Student: The target is a bacterial ubiquinol-cytochrome C chaperone: MFSIFKTHDKPYEKEAIQLYTMAMNRARHPYFFDILDVPDTMDGRFEMLALHVFLIMNRLLEAEDEERGKEVSQALFDVMFADMDQSLRQVGLGDMTVPKRMRFLMKGFNGRSHIYAEALKQKTDDSLMAALSKNVYEGKAEQEKLKKLTAYIRGCHKGLEKQSVEPILSGSVNFGEL

My starting antibody Fv, numbered sequentially along each chain, is: VH: EVKLEESGGGLVQPGGSMKLSCAASGFFKNLRIVDWVRQSPEKGLEWVAEIFRYASKTAIHYAESVKGRFTVSRDDSKSSVYLQMNSLRAEDTGIYYCSGKTYEYWGQGTLVTVSA VL: QVVLTQSPGIMSASPGEKVTITCSASSSVSYFYWFQQKPGTSPKLWIYSADNLASGVPARFRGSGSGTSYSLTISRMEAEDAATYYCQQDNEDSITFGGGTKLEIK

A model of the two together, with the target as the first chain:
């Protein structure tokens, strides 16, 4: 049997779309905006989406199958930013503006991912609370709401550690109950 | 983890050309954003160019001082980013670094000397 | 183009002394970074998003500021902190660095 090509232009795209859809659906839950007072703005919605995508990516990077974990994590990143590119173009941004905005968003996501990953390594919640207060609430969080969001994110992280990674690698994730 | 190594530097006369390479080891796909940064005693650190990839698209941004003279390119099959420098000037002299994933990774640099 | 002005250009500090390095921007910026560089080595990301320590950076370091005024503080100087520190800003149009602050141990 003769094999001519191995194309991986978009490996794991199907799995990544499924993971992204689940992250987006959870991130839009009214609980965050109506009860936890996350600002119901484009920025607040981005922050919640970024948090959930980060949680999945962080879990995937700890998979025993390191290569597959990295590949699915990168596919998820690519799906998220493809969706953002499309959304910006649909609201009328042009070919000269969209790449600049995407560059800004990618750097923002990378910075947030680094902050959250380091904060989740700590035993206490001080760093995670500070990051969430700054990124989600612009420093204006009511302390009780901030504690609840912090506990939610910590709970998601712990829950993902306990889940088998194989369903996640195949496009299925469970963030637990609200 | 990614390791970066620059190469291709050396001595060149004003008006000359030179091509630098930034070779990555490790998971190259993680390098969606790669920056070229240069350093000289006179100017310190100076951003040169950035190449980034998203949604199967590639975009490149240049510092005003190098626009029209420098070209960045990327070859995923070789896990490398390149900086083609043309119409070189004395003020382009310096150590050239590639940096990845929003400055998390840095190479050791390669020296470019533009001198008559 | 945003111009970053670091102050001071050079300073010395004794062990245990509090150190403050400032960086002033000619206009507001979107992303702000600090880098540490020791002689003969590449720059290292030290502080990102104005006030977040990069991985492995000692807790005695602190970044602060917003708008056009930023600072890097070392609560208690140690010999290993002797280095050159650069600020950097990113807006959607350009990336610029400050001129650097060389910090020496006394």
């Amino acid at each position: 049997m003769f094999s001519i090509f191995k194309t991986h232009d978009k490996p794991y795209e199907k799995e990544a779309i499924q993971l992204y859809t689940m992250a987006m659906n959870r991130a839009r839950h009214p609980y965050f905006f109506d009860i936890l007072d996350v600002p119901d703005t484009m920025d607040g919605r981005f922050e919640m989406l970024a948090l959930h995508v980060f949680l999945i990516m962080n879990r995937l990077l700890e998979a025993e199958d390191e290569e597959r974990g990295k590949e699915v994590s990168q596919a998820l990143f690519d799906v998220m930013f493809a969706d953002m590119d499309q959304s910006l173009r649909q609201v009328g941004l042009g070919d000269m503006t969209v790449p600049k905005r995407m560059r800004f968003l990618m750097k923002g996501f990378n910075g947030r991912s680094h902050i959250y990953a380091e904060a989740l390594k700590q035993k206490t919640d001080d760093s995670l609370m500070a990051a969430l207060s700054k990124n989600v609430y612009e420093g204006k969080a009511e302390q009780e709401k901030l504690k609840k969001l912090t506990a939610y994110i910590r709970g998601c992280h712990k829950g993902l550690e306990k889940q088998s990674v194989e369903p996640i690698l195949s496009g299925s994730v469970n963030f637990g109950e609200l | 983890e990614v390791k970066l190594e620059e190469s291709g530097g050396g001595l060149v006369q004003p008006g000359g050309s030179m091509k630098l390479s930034c070779a990555a080891s490790g998971f190259f796909k993680n390098l969606r954003i790669v920056d070229w940064v240069r350093q000289s005693p006179e100017k310190g650190l100076e951003w040169v160019a950035e190449i980034f990839r998203y949604a199967s698209k590639t975009a490149i941004h240049y510092a005003e001082s190098v626009k029209g003279r420098f070209t960045v390119s990327r070859d995923d099959s070789k896990s490398s980013v390149y900086l083609q420098m043309n119409s070189l000037r004395a003020e382009d002299t310096g150590i050239y670094y590639c940096s990845g994933k929003t400055y998390e990774y840095w190479g050791q640099g390669t020296l470019v000397t533009v001198s008559a | 183009q945003v111009v970053l002005t670091q102050s001071p250009g050079i300073m010395s500090a004794s062990p245990g002394e509090k150190v403050t390095i400032t960086c002033s921007a000619s206009s507001s910026v979107s992303y702000f970074y600090w880098f540490q560089q020791k002689p003969g080595t590449s720059p290292k990301l030290w502080i990102y998003s104005a006030d977040n320590l990069a991985s492995g950076v000692p807790a005695r370091f602190r970044g602060s500021g917003s708008g056009t005024s930023y600072s890097l503080t070392i609560s208690r100087m140690e010999a290993e902190d002797a280095a050159t520190y650069y600020c950097q800003q990113d807006n959607e149009d350009s990336i610029t660095f400050g001129g650097g602050t060389k910090l020496e141990i006394k």

Tutor: All structures and effects here are predicted, and none comes from a binding measurement.

Student: Heavy-chain F52 rests against target P99, R103 and M106, and light-chain D90 forms salt bridges with target R103 and K107. What do F52R and D90A do to binding?

Tutor: They are predicted to weaken it greatly, leaving no reliable pose. Adding a positive charge and removing a negative one beside this basic patch probably both hurt. The starting design remains our template.

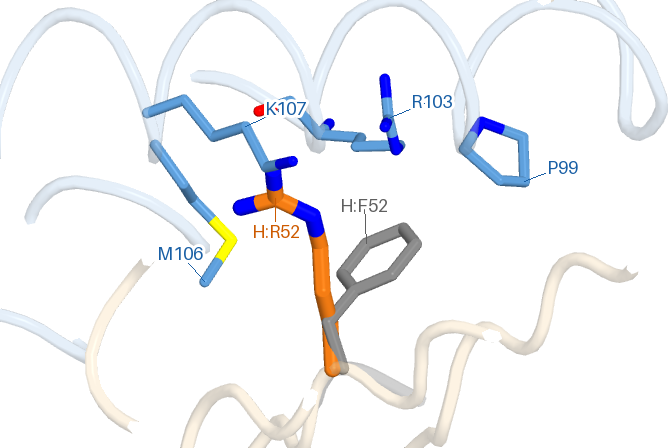
Heavy-chain F52R is overlaid on the template's pose near P99, R103, M106 and K107, with the old side chain gray, the new orange and target residues blue. Here and below, any dashes link polar atoms that lie close in one sampled model; the description keeps to bonds found in a majority of the models.

Student: Heavy-chain Y54 hydrogen-bonds to target D85 and touches M102 and M106, while heavy-chain A55 touches target A82. Does Y54E with A55M at least match the template?

Tutor: No, it falls short in the prediction. M55 adds target K10 and D78, but E54 loses M106 and sits beside D85, where the like charges probably repel.

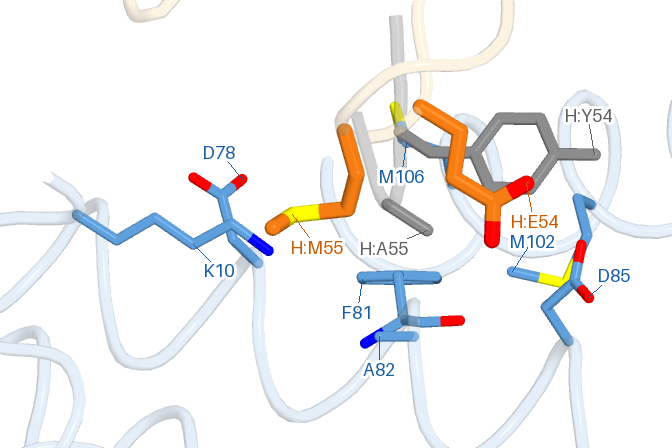
Heavy-chain Y54E and A55M are shown with target K10, D78, A82, D85, M102 and M106.

Student: Light-chain S55 grazes target H114 and E118. Would S55H with heavy-chain Y54K give a stronger or weaker binder?

Tutor: Much weaker, by prediction. Neither new residue keeps a steady contact. Lysine finds no salt bridge with target D85, and may suit the nearby methionines poorly.

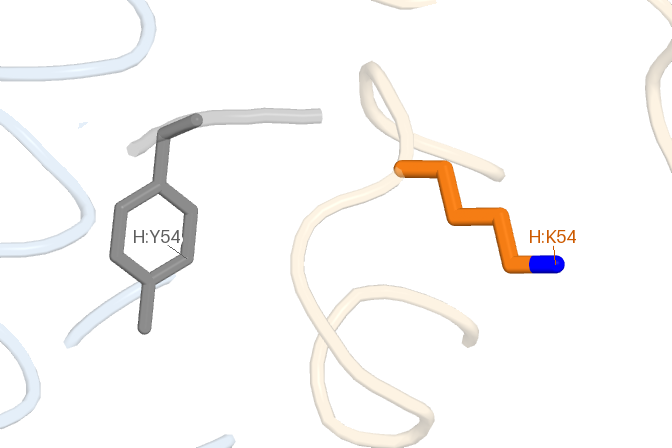
Heavy-chain Y54K is shown with the old binder overlaid on the new pose and no target residue near enough to draw.

Student: Light-chain framework Y48 lies against target G111, H114 and I115, hydrogen-bonding to the I115 backbone. What does Y48I with heavy-chain Y54M do?

Tutor: It strengthens predicted binding and becomes the template. I48 keeps all three neighbors without the hydrogen bond, and M54 settles against target D78 and F81. Heavy-chain D35 and Y103 also engage target K107. Nonpolar side chains may fit these sites better, though neither mutation can take sole credit.

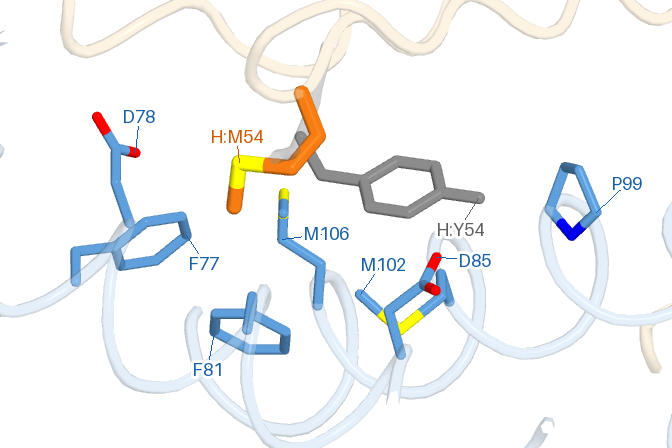
Heavy-chain Y54M is shown with target D78, F81, D85, M102 and M106.

Student: Heavy-chain F52 now touches target M102, R103 and M106. Heavy-chain T102 touches target K107 and hydrogen-bonds to N110. Is F52W with T102D at least as good as the template?

Tutor: No, it is predicted to be far worse. Both positions keep their partners and W52 adds P99, but heavy-chain D35 and E50 lose their salt bridges to K107. The larger ring or added charge may disturb that network.

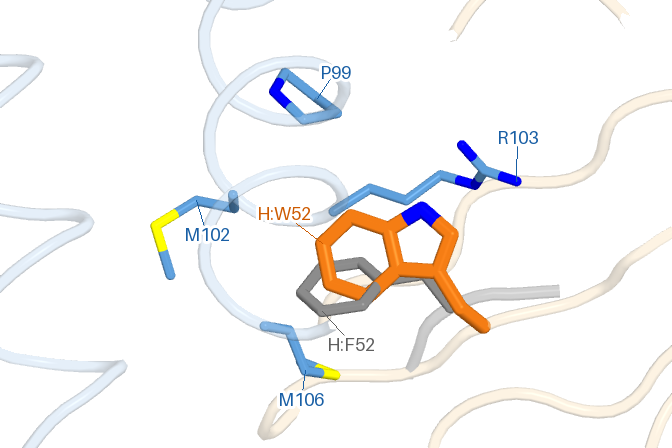
Heavy-chain F52W is shown with target P99, M102, R103 and M106.

Student: Heavy-chain N30 only brushes target Q74, as light-chain N91 does target F104. Stronger or weaker with N30S and N91R?

Tutor: Neither; predicted binding is comparable, and the template stays. S30 remains peripheral and R91 finds no lasting partner, so these positions probably contribute little.

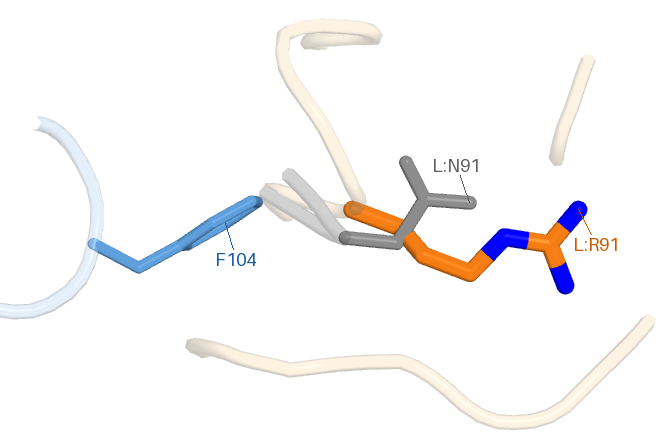
Light-chain N91R is shown with target F104.

Student: Heavy-chain F27 covers target K70, E71 and Q74. Heavy-chain K57 pairs with target D85 but lies near R89. What do F27M and K57R do?

Tutor: They weaken modelled binding. M27 loses Q74, and heavy-chain K29 loses its salt bridge to E71. R57 still pairs with D85 and still faces the like charge of R89, so it probably offers little compensation.

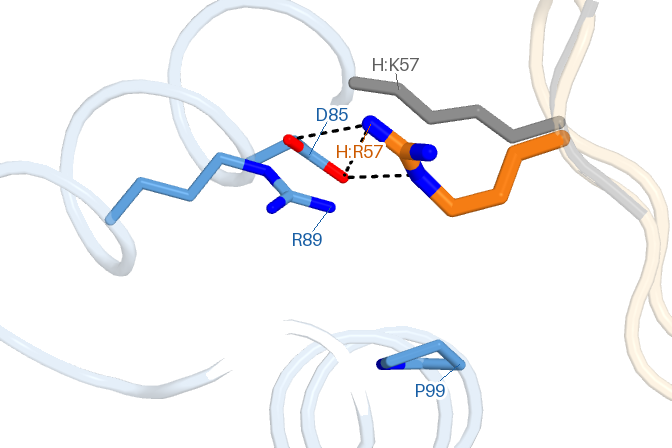
Heavy-chain K57R is shown with target D85, R89 and P99.

Student: Heavy-chain R32 pairs with target D78 and touches M106. Does R32D with light-chain D90G, at the residue bridging target R103 and K107, clear the template's bar?

Tutor: No, the prediction falls far short. D32 touches only target F77, and G90 holds nothing steadily. Losing salt bridges at both sites is the likely cause.

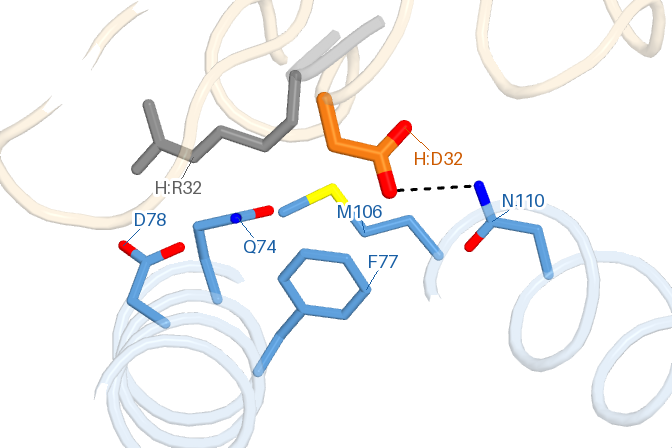
Heavy-chain R32D is shown with target Q74, F77, D78 and M106.

Student: Light-chain S49 hydrogen-bonds to target K134. Would S49D with heavy-chain K57S, giving up the salt bridge to target D85, be stronger or weaker?

Tutor: Stronger in the model, and this becomes the template. D49 forms a salt bridge with K134, while S57 hydrogen-bonds to both D85 and R89. Gaining a charge pair and relieving repulsion from R89 could each help.

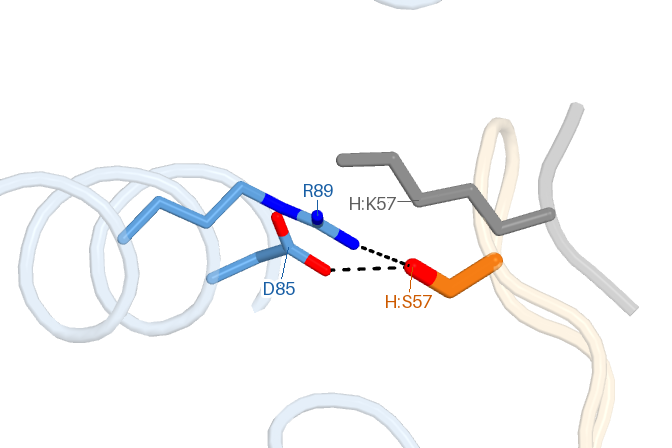
Heavy-chain K57S is shown with target D85 and R89.

Student: Heavy-chain E50 bridges target R103 and K107, and light-chain S55 now hydrogen-bonds to target H114 and E118. What do E50D and S55D do?

Tutor: Nothing notable; predicted binding holds steady, and the template stays. The shorter D50 keeps only R103, and D55 sits near the like charge of E118. The contacts don't explain why this costs so little.

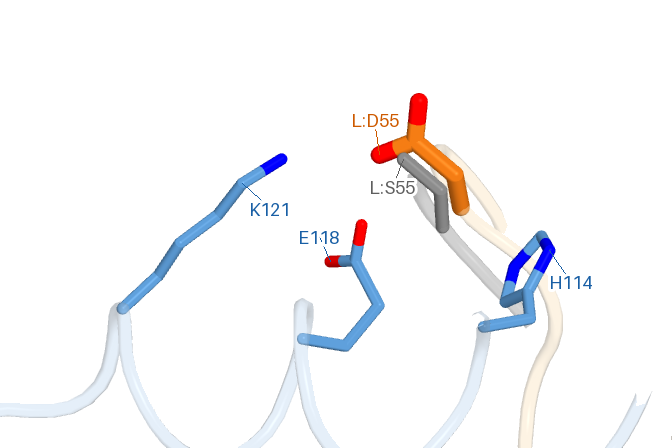
Light-chain S55D is shown with target H114, E118 and K121.

Student: Heavy-chain Y103 hydrogen-bonds to target K107. Does Y103E match the template when paired with heavy-chain F27H, on target K70, E71 and Q74?

Tutor: No, it is computed to bind far less well. E103 gains a salt bridge with K107, and H27 hydrogen-bonds to target E67. But H27 leaves E71 and Q74, and heavy-chain K29 loses its bridge to E71. The new polar contacts apparently cannot replace what is lost.

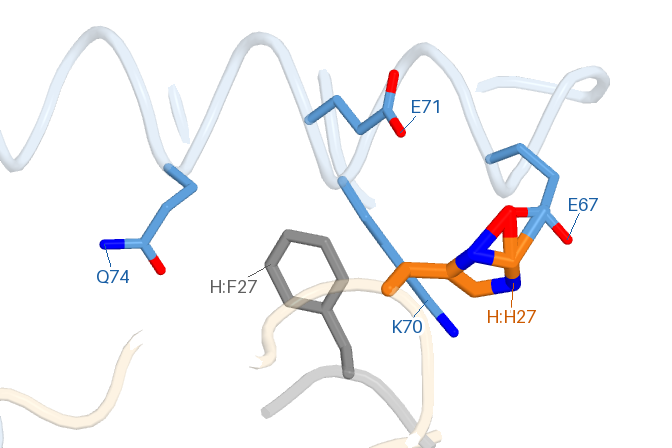
Heavy-chain F27H is shown with target E67, K70, E71 and Q74.

Student: Heavy-chain K101 just reaches target N110. Stronger or weaker with K101L and light-chain S55G, beside target H114 and E118?

Tutor: Neither, according to the prediction, so the template stands. L101 stays marginal. G55 loses E118 but keeps the backbone hydrogen bond to H114, suggesting the serine side chain is dispensable.

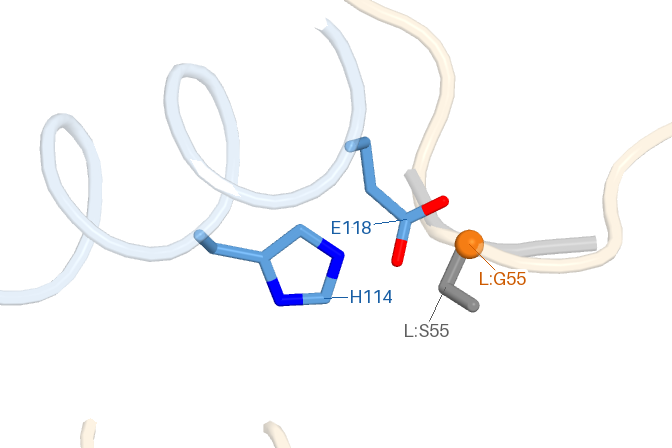
Light-chain S55G is shown with target H114 and E118.

Student: Heavy-chain I33 sits against target M106 and K107, and light-chain N52 against target I115. What do I33L and N52E do?

Tutor: Predicted binding holds steady, and we keep the template. Leucine preserves both contacts, and E52 adds a salt bridge to target K134. Light-chain D49 and D51 already pair with that lysine, so another acid may be redundant.

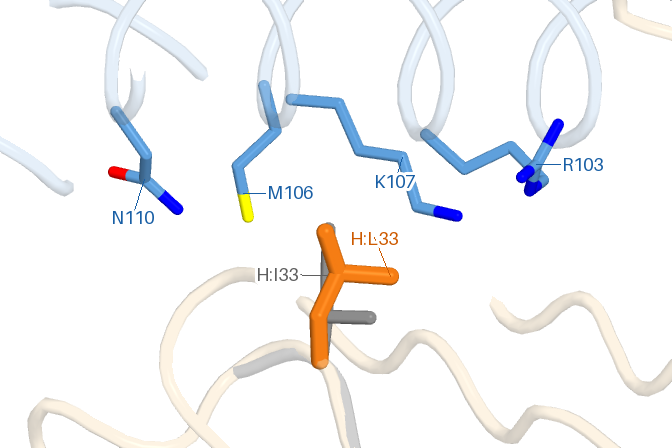
Heavy-chain I33L is shown with target R103, M106 and K107.

Student: Heavy-chain S57 hydrogen-bonds to target D85 and R89, while light-chain N91 has no steady partner. Is S57A with N91L at least as good?

Tutor: Yes, it matches the template in the prediction, without replacing it. A57 loses both hydrogen bonds and L91 finds no partner. Being small and uncharged may matter more at heavy-chain 57 than hydrogen bonding.

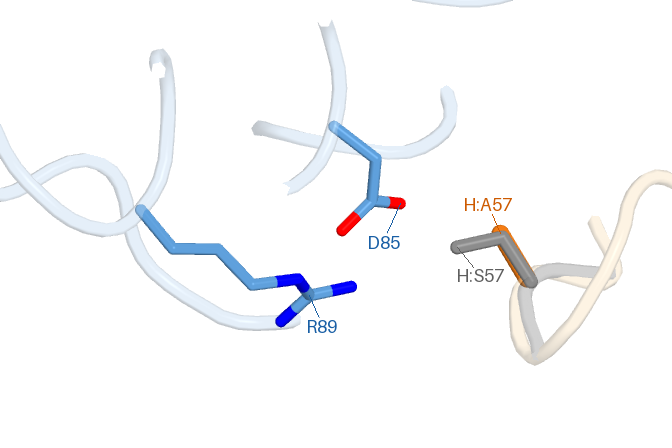
Heavy-chain S57A is shown with target D85 and R89.

Student: Back at target R103, M106 and K107, would heavy-chain I33W with E50D be stronger or weaker?

Tutor: Far weaker, as modelled. W33 adds R103, D50 loses K107, and heavy-chain F27, K29 and R32 each lose a contact. E50D was tolerated in another pairing, so the bulky tryptophan is the likelier cause, perhaps by displacing its loop.

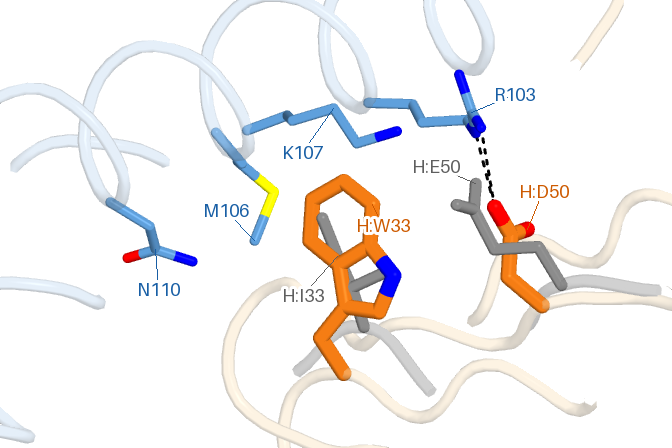
Heavy-chain I33W and E50D are shown with target R103, M106, K107 and N110.

Student: Light-chain A54 skims target H114. What does A54H do alongside heavy-chain F27W, on target K70, E71 and Q74?

Tutor: The pair weakens predicted binding. W27 reaches target L61 but leaves E71 and Q74. H54 meets H114, while light-chain I48 loses target G111 and I115. Both larger rings may disturb the existing fit.

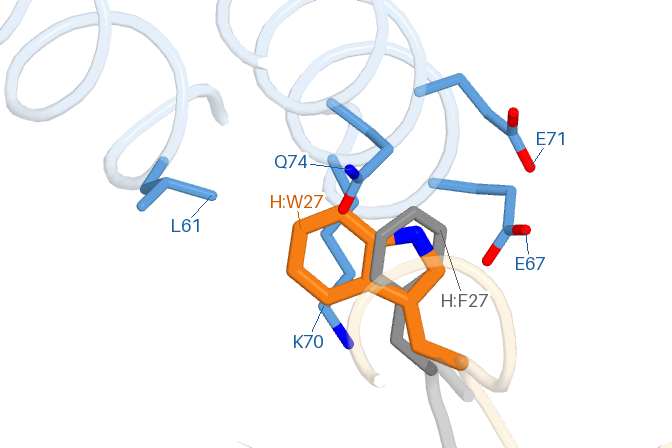
Heavy-chain F27W is shown with target L61, E67, K70, E71 and Q74.

Student: Light-chain I48 covers target G111, H114 and I115, and light-chain D49 pairs with target K134. Does I48P with D49E equal the template?

Tutor: No, it is expected to bind less well. P48 keeps only H114, and E49 trades K134 for contact with I115. Proline may reshape the backbone, and the longer acid may be misplaced for the salt bridge.

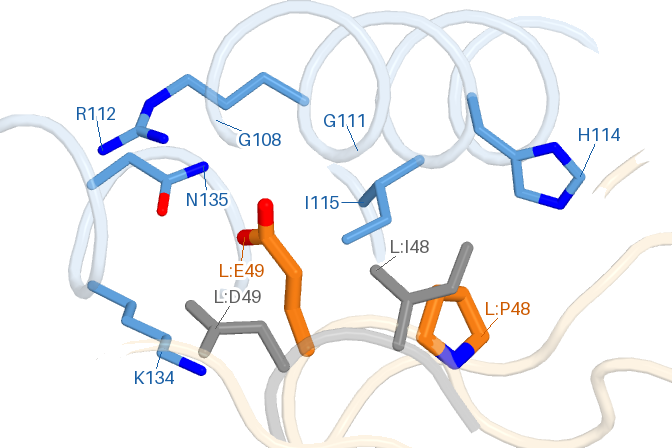
Light-chain I48P and D49E are shown with target G111, H114, I115 and K134.

Student: Which design is best overall?

Tutor: The template carrying heavy-chain Y54M and K57S with light-chain Y48I and S49D. It has a confidently modelled interface and is predicted to bind far better than the start.

Its sequence is: VH: EVKLEESGGGLVQPGGSMKLSCAASGFFKNLRIVDWVRQSPEKGLEWVAEIFRMASSTAIHYAESVKGRFTVSRDDSKSSVYLQMNSLRAEDTGIYYCSGKTYEYWGQGTLVTVSA VL: QVVLTQSPGIMSASPGEKVTITCSASSSVSYFYWFQQKPGTSPKLWIIDADNLASGVPARFRGSGSGTSYSLTISRMEAEDAATYYCQQDNEDSITFGGGTKLEIK

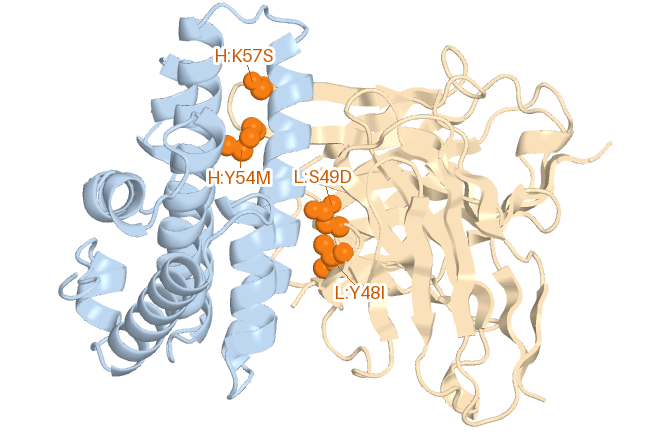
The final complex is shown with the target pale blue, the binder pale orange and the side chains changed from the start as orange spheres.

Student: What does this target want from a binder?

Tutor: The predictions favor acids facing its basic residues: heavy-chain E50 and light-chain D90 at target R103 and K107, light-chain E92 and D93 at R101 and K100, and light-chain D49 and D51 at K134. Heavy-chain K29 and R32 supply positive charge for target E71 and D78.

They also favor nonpolar side chains of fitting size: heavy-chain F27 along target K70 to Q74, heavy-chain I33 (or leucine), F52 and M54 around target M106, light-chain Y31 on target F104, and light-chain I48 on target I115. Heavy-chain 57 seems best small and neutral.

They discourage tryptophan at heavy-chain 27, 33 or 52, charge at heavy-chain 52 or 54, proline at light-chain 48, and removing the salt bridges of heavy-chain R32 or light-chain D90. Since the mutations come in pairs, each single-position preference remains an inference.